Nanobody recognition of a helical surface on a DUF86 protein

A surface that mixes methionines and isoleucines with charged side chains poses a double problem: a binder must cover the nonpolar groups without stripping nearby charges of water and leaving them unpartnered. The site considered here, on a DUF86 domain-containing protein from Bacteroidales, is such a surface.

Target sequence: MRETAKDKGRLQHILSSIERVQEFTKGMSKEELVNDTLHLHATVYNVQIVGEAVYKLTKEFKESHTETPWRMIEKMRHILVHDYYQINLDILWIVINEDLPVLEEQIKKYISDFKE

Starting nanobody: QVQLVESGGGLVQAGGSLRLSCAASGRTSSAYYMGWFRQAQGKEREFVATINLKSGSTYYTNSVKGRFTISRDDATNTVYLQMNSLKPEDTAIYYCAALKTRGFLRMLDAEAYNYWGQGTQVTVSS

Co-folded model of the target and the binder:
Amino acid sequence: MRETAKDKGRLQHILSSIERVQEFTKGMSKEELVNDTLHLHATVYNVQIVGEAVYKLTKEFKESHTETPWRMIEKMRHILVHDYYQINLDILWIVINEDLPVLEEQIKKYISDFKE
Amino acid sequence: QVQLVESGGGLVQAGGSLRLSCAASGRTSSAYYMGWFRQAQGKEREFVATINLKSGSTYYTNSVKGRFTISRDDATNTVYLQMNSLKPEDTAIYYCAALKTRGFLRMLDAEAYNYWGQGTQVTVSS
């Protein structure tokens, strides 16, 4: 079962992407982020990577860790970037400050539970 | 435990308006969001609108933006959905729901909601 063994690496990629979002938005207000296109797009990119990486986790892993809302995280890229070129900034700000911190904590625990 | 009771549904002509109410009772201080979902015949229950009970921030599905307004009266623990410019596509059973946990992704997920009303029918005729 090599696909399940790859889930730890996928979790580490998720964690790295969350940490980049935190770095890119450190010390910024919502208004500052909105007005800084470089940081904004880099932040959105990493949030989308989180969704893509979650999609790649095995079904077996996701079914054994049901406290994490995997289905909604997978949809996150479609939620944040709807209408051609338009980013939903209010949603992005909430995801950064509420969803990602909880997800980060869960991902760290899941990584620590691996016994390679 | 939270109990939710909807009212205000009915039959209305296209272009008309309705105001839905959701009265909450019980331990309402444990909820972070209250909002509305709807289910048209033969379809899945879909997110319509929500209000963050701590901040007052509101969120809407795209198809209702500009036409629907969610609001809250803290004194009566009642959440309202003002529905203007109604279309036949808005025909559905409307459910009030309450969510105990934070998170935008959970807010959109009907399966995450802890408490549900019994629903109120809205029918928009052409």

Nothing here is measured: the structures are predicted, and each mutation's effect is inferred from a model's assessment of the interface. Numbering is sequential along each chain rather than by an antibody scheme. All mutations are in the binder, and each trial is compared with the parent sequence, the best design up to that point.

1. Leu108 to Val, in CDR3, leaves predicted binding about the same. The valine rests against target Ile79, whereas the starting design cannot be placed reliably, but this contact brings no evident advantage and Leu108 stays.

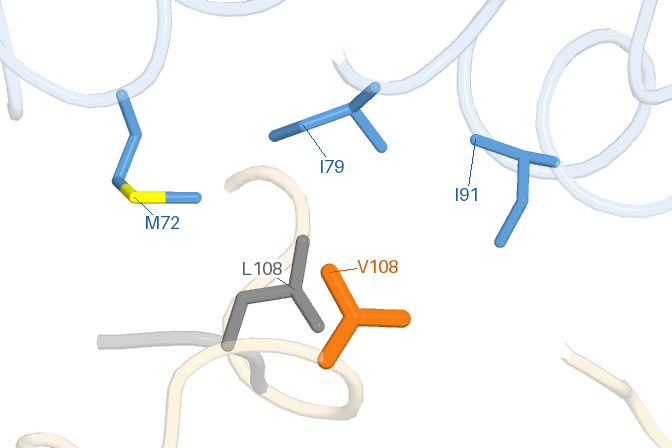
Leu108 to Val near target Met72, Ile79 and Ile91, with the old side chain gray, the new one orange and target residues blue. These views use one predicted model apiece and draw its polar contacts as dashes; the text counts only contacts that most of the models share.

2. With Leu105 to Ile, also in CDR3, the nanobody is about as likely to bind, by the model. Neither isomer gives a dependable pose to interpret, and the parent sequence is unchanged.

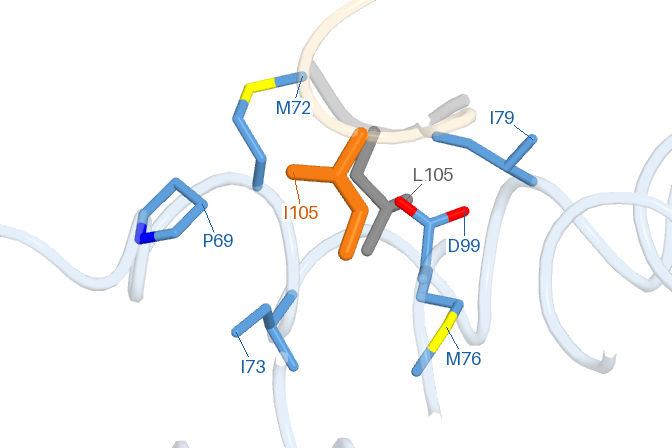
Leu105 to Ile among target Met72, Ile73, Met76 and Asp99.

3. Tyr59 to Glu in CDR2, with Phe104 to Pro and Leu105 to Asp in CDR3, is predicted to bind worse. The pose remains uncertain, so contacts offer no explanation. Trading large hydrophobic groups for proline and two carboxylates may suit a greasy, partly acidic site poorly. None is retained.

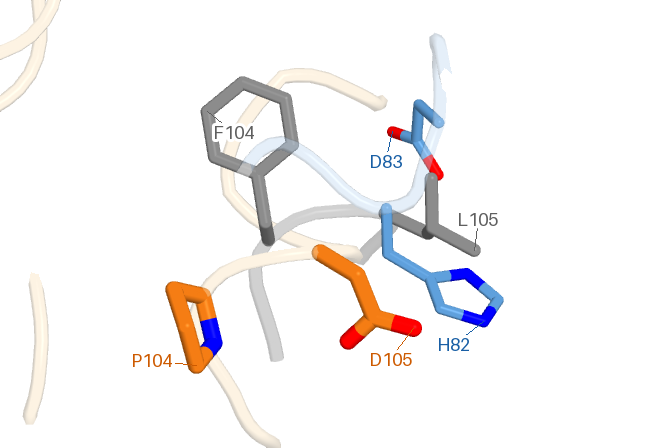
Leu105 to Asp and Phe104 to Pro near target His82 and Asp83, with the old binder laid onto the new pose.

4. Asp109 to Glu and Ala112 to Arg, both in CDR3, make the design far more likely to bind, by the model. A defined pose emerges, with Glu109 against target Met72, while Arg112 lies on target Pro69 and hydrogen-bonds to the backbone of target Thr66. Longer side chains plausibly supply the necessary reach, although their separate contributions are unresolved. Both enter the parent sequence.

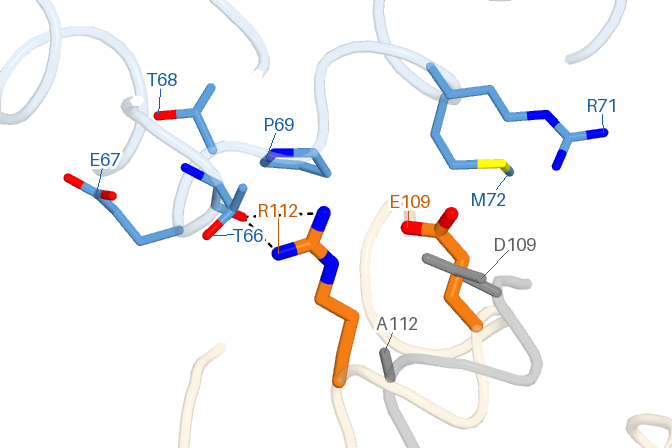
Ala112 to Arg and Asp109 to Glu beside target Thr66, Pro69, Arg71 and Met72.

5. Arg102 to Pro is predicted to bind better and is carried forward. Either residue touches target Glu98 and Val102, so the contacts do not account for the gain. Proline may stiffen CDR3 in a suitable shape.

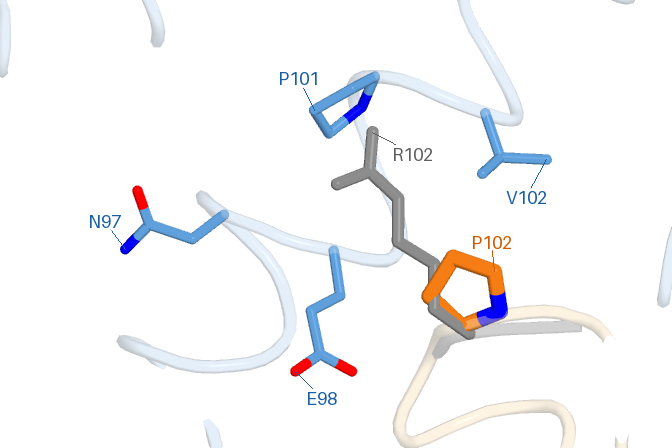
Arg102 to Pro beside target Glu98 and Val102.

6. Arg106 to Lys, in CDR3, makes binding less likely, by the model. Lysine preserves the charge and the contact with target Pro69, but lacks arginine's hydrogen bonds to target Gln106 and the backbone of target Glu67. Binder Asn52 and Pro102 also lose target Glu98, and binder Phe104 loses target Ile79. In this parent sequence the branched guanidinium group may steady the loop, and it stays.

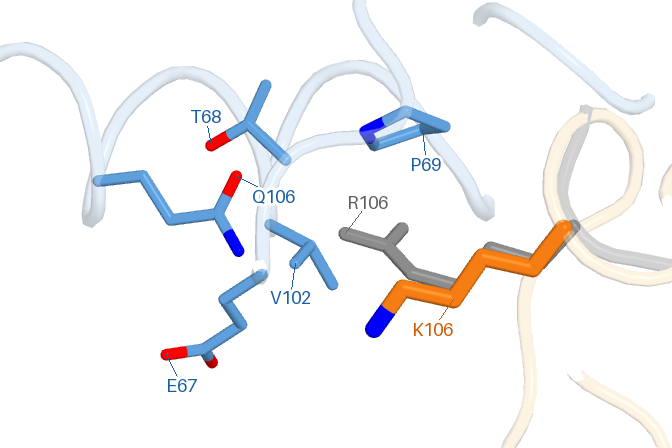
Arg106 to Lys near target Glu67, Pro69 and Gln106.

7. Leu105 to Met gives a design predicted to bind better. Methionine keeps leucine's contacts with target Met72, Ile73, Met76 and Asp99, including the main-chain hydrogen bond to that aspartate, and adds target Pro69 and Ile79. Binder Tyr33 also meets target Glu98. The flexible thioether seems to fit the nonpolar patch well in this setting, and it is adopted.

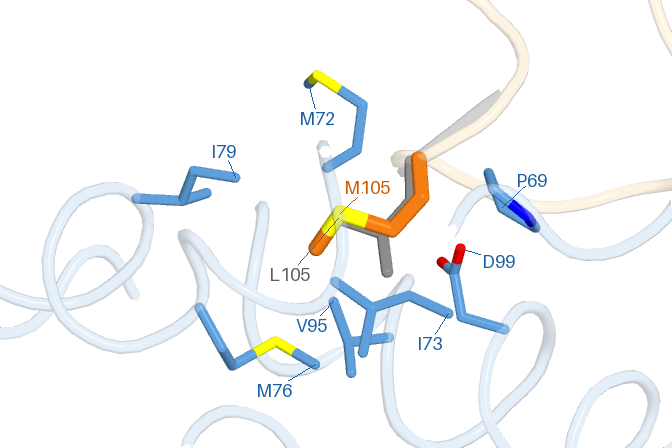
Leu105 to Met among target Pro69, Met72, Ile73, Met76 and Ile79.

8. After Ser55 to Asp, in CDR2, the nanobody is far less likely to bind, by the model. Serine has no consistent partner, whereas aspartate forms a salt bridge with target Lys75 in a different pose. Here the new charge may draw the binder into a poorer arrangement, and the parent sequence stands.

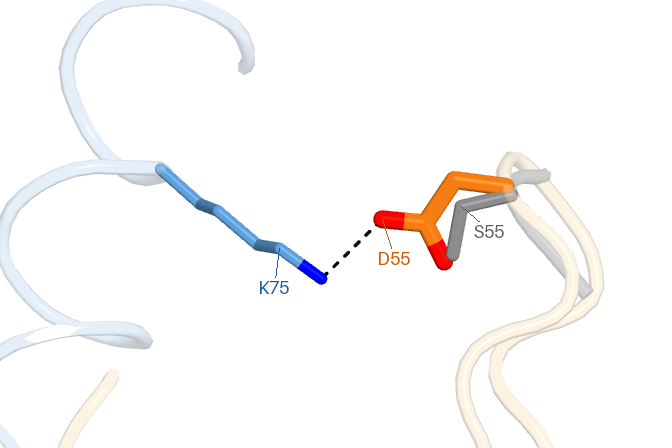
Ser55 to Asp with target Lys75, the old binder being laid onto the new pose.

9. Arg106 to Ser is predicted to bind far worse and is set aside. Serine only grazes target Met72, giving up both hydrogen bonds and the contact with target Pro69. The pose shifts: binder Tyr59 gains target Ile91 and binder Phe104 gains target Ile73 and Met76, but binder Tyr33 and Pro102 leave target Glu98, and binder Thr101 leaves target Val102. This version of the loop apparently relies on arginine for its position.

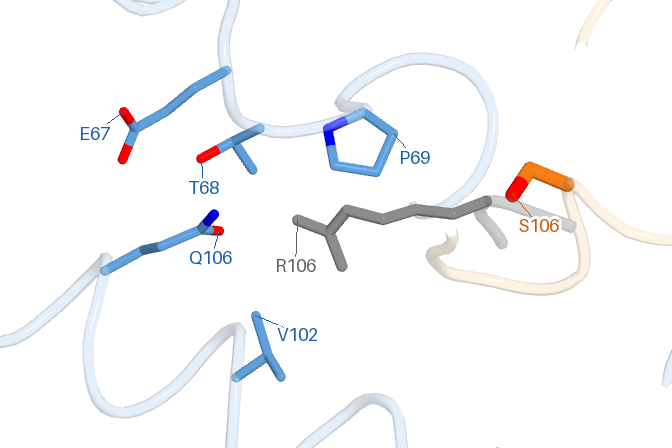
Arg106 to Ser near target Glu67, Pro69 and Gln106.

10. Together, Pro102 to Lys, Gly103 to Leu and Arg106 to His make binding far less likely, by the model. In the parent sequence, the Gly103 backbone hydrogen-bonds to target Glu98, which Pro102 also touches, while Arg106 holds the target loop. The variant has no reliable pose and is dropped. Crowding at the glycine is one possible cause, but no single mutation can be blamed.

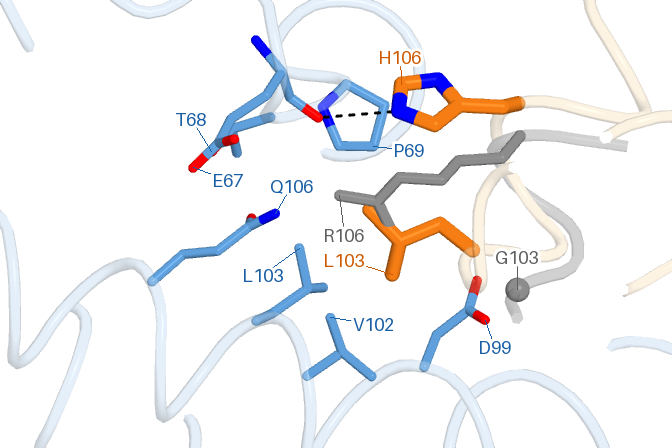
Arg106 to His and Gly103 to Leu near target Glu67, Pro69, Asp99 and Val102.

11. Tyr32 to Phe in CDR1, paired with Glu109 to Gly, is predicted to bind far worse. Beforehand, Tyr32 touches target Glu98, and Glu109 lies on target Met72 while forming a salt bridge with target Arg71. Without the hydroxyl and the glutamate side chain, the binder's placement becomes uncertain. Either loss could matter, and neither mutation is kept.

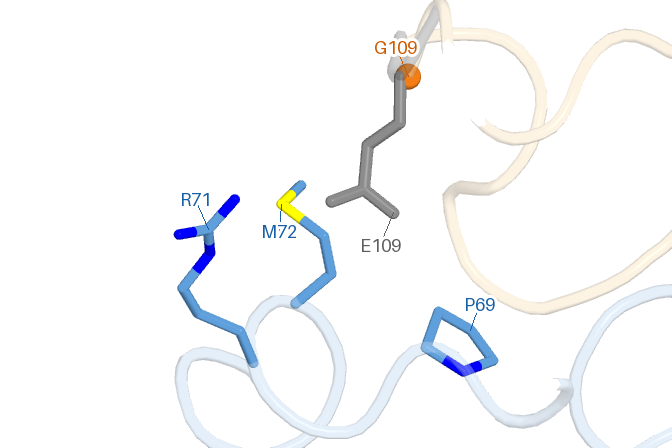
Glu109 to Gly near target Pro69, Arg71 and Met72, with the variant laid onto the earlier pose.

12. Phe104 to Trp leaves the design far less likely to bind, by the model. Tryptophan retains the contacts with target Ile79, Ile91 and Ile94 and the main-chain bond to target Asp99, and adds target Met72. However, binder Met105 exchanges target Pro69 and Ile79 for Val95, and binder Thr101 loses target Val102. The bulkier indole may displace its neighbours, and phenylalanine remains.

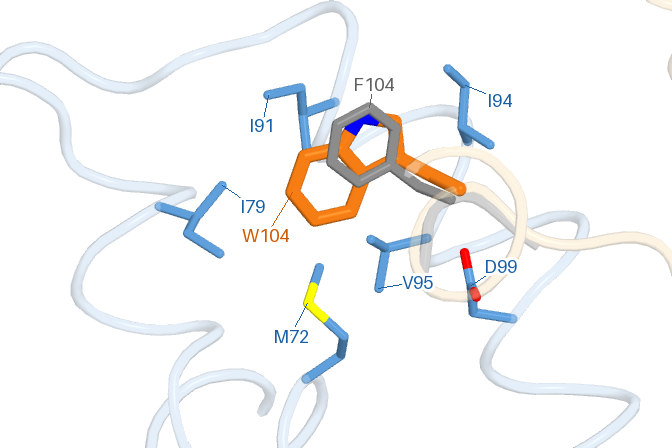
Phe104 to Trp among target Met72, Ile79, Ile91 and Ile94.

13. With Glu109 to Met, the nanobody is predicted to bind far worse. Methionine still touches target Met72 but cannot form the salt bridge with target Arg71. Binder Met105 also loses target Pro69 and Ile73, and binder Thr101 loses target Val102. Nonpolar contact alone thus appears insufficient here, and Glu109 is retained.

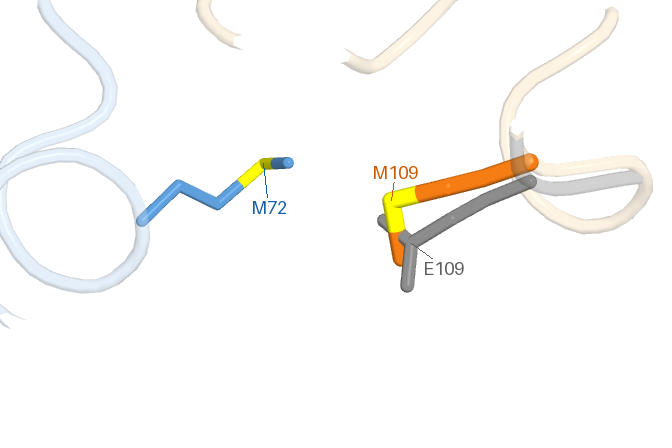
Glu109 to Met beside target Met72, with the old binder laid onto the new pose.

14. Ser55 to Asp, Phe104 to Tyr and Met107 to Ala make the design more likely to bind, by the model, and all are carried forward. Tyr104 keeps target Ile91, Ile94 and the main-chain bond to Asp99, but not Ile79. Asp55 now brushes target Ile94, as Met107 does in the parent sequence, while Ala107 has no regular partner. Binder Tyr59 gains target Ile91, binder Leu108 gains target Met72, and binder Arg112 bonds to the backbone of target Thr68. Binder Thr101, Met105 and Arg106 lose target Val102, Ile73 and Gln106, respectively. Credit cannot be divided, but Asp55, unfavorable alone, is tolerated in this company.

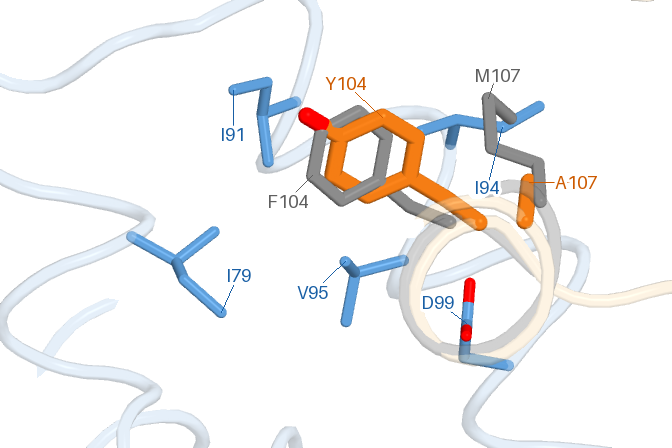
Phe104 to Tyr and Met107 to Ala near target Ile91, Ile94 and Asp99.

15. Met105 to Leu with Arg106 to Ser is predicted to bind better, and both are kept. Leucine preserves methionine's contacts with target Met72, Met76, Ile79 and Asp99, and adds target Ile73 and Val95. Serine gives up the bond to the target Glu67 backbone and only skims target Pro69 and Asp99. Each substitution runs against an earlier result, which suggests that their pairing, or the mutations of trial 14, changes how the loop settles.

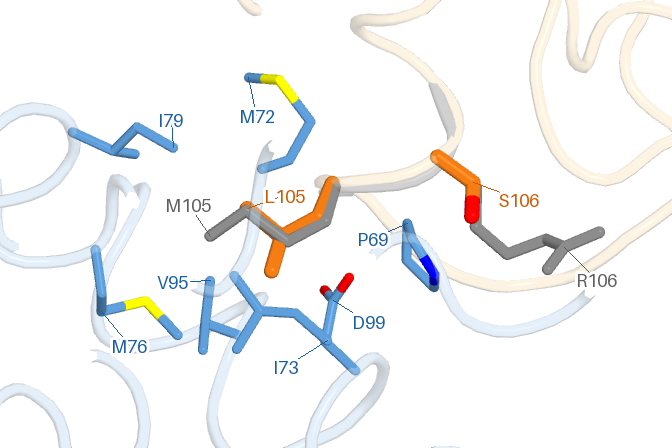
Met105 to Leu and Arg106 to Ser among target Pro69, Ile73, Val95 and Asp99.

The design from trial 15 is the best overall, with a confidently modelled interface, and is predicted to bind far better than the start.

Final sequence: QVQLVESGGGLVQAGGSLRLSCAASGRTSSAYYMGWFRQAQGKEREFVATINLKDGSTYYTNSVKGRFTISRDDATNTVYLQMNSLKPEDTAIYYCAALKTPGYLSALEAERYNYWGQGTQVTVSS

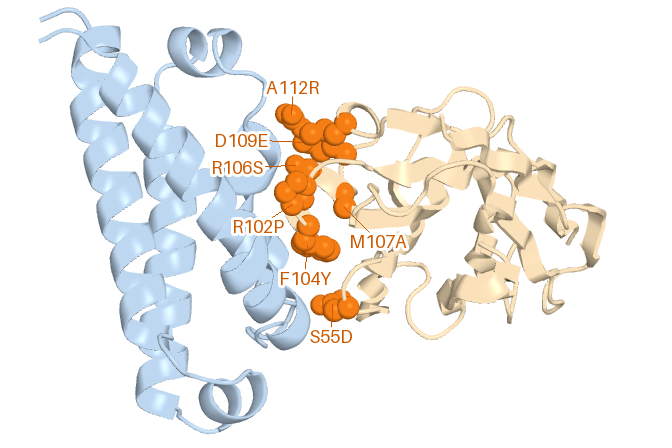
The final complex, with the target pale blue, the binder pale orange and side chains that differ from the start as orange spheres.

The predictions favor a binder whose CDR3 covers the nonpolar helical patch while satisfying its polar border. Binder position 105 suits leucine or methionine, depending on context, against target Met72, Ile73, Met76 and Ile79. Position 104 suits a single aromatic ring on target Ile91 and Ile94, supported by binder Tyr59. Following binder Pro102, the backbone of Gly103 through Leu105 hydrogen-bonds to target Glu98 and Asp99, with binder Tyr33 and Asn52 also bonding to the glutamate. At the border, the model favors glutamate at binder position 109, opposite target Arg71, and arginine at 112, along the backbone of target Thr66 to Thr68. It disfavors tryptophan at 104 and loss of the charge at 109, and possibly bulk at 103 or an acid at 105. Binder Asp55 and Ser106 fare badly as lone mutations and are favored only within the combinations tried, so they are best judged together with the surrounding sequence.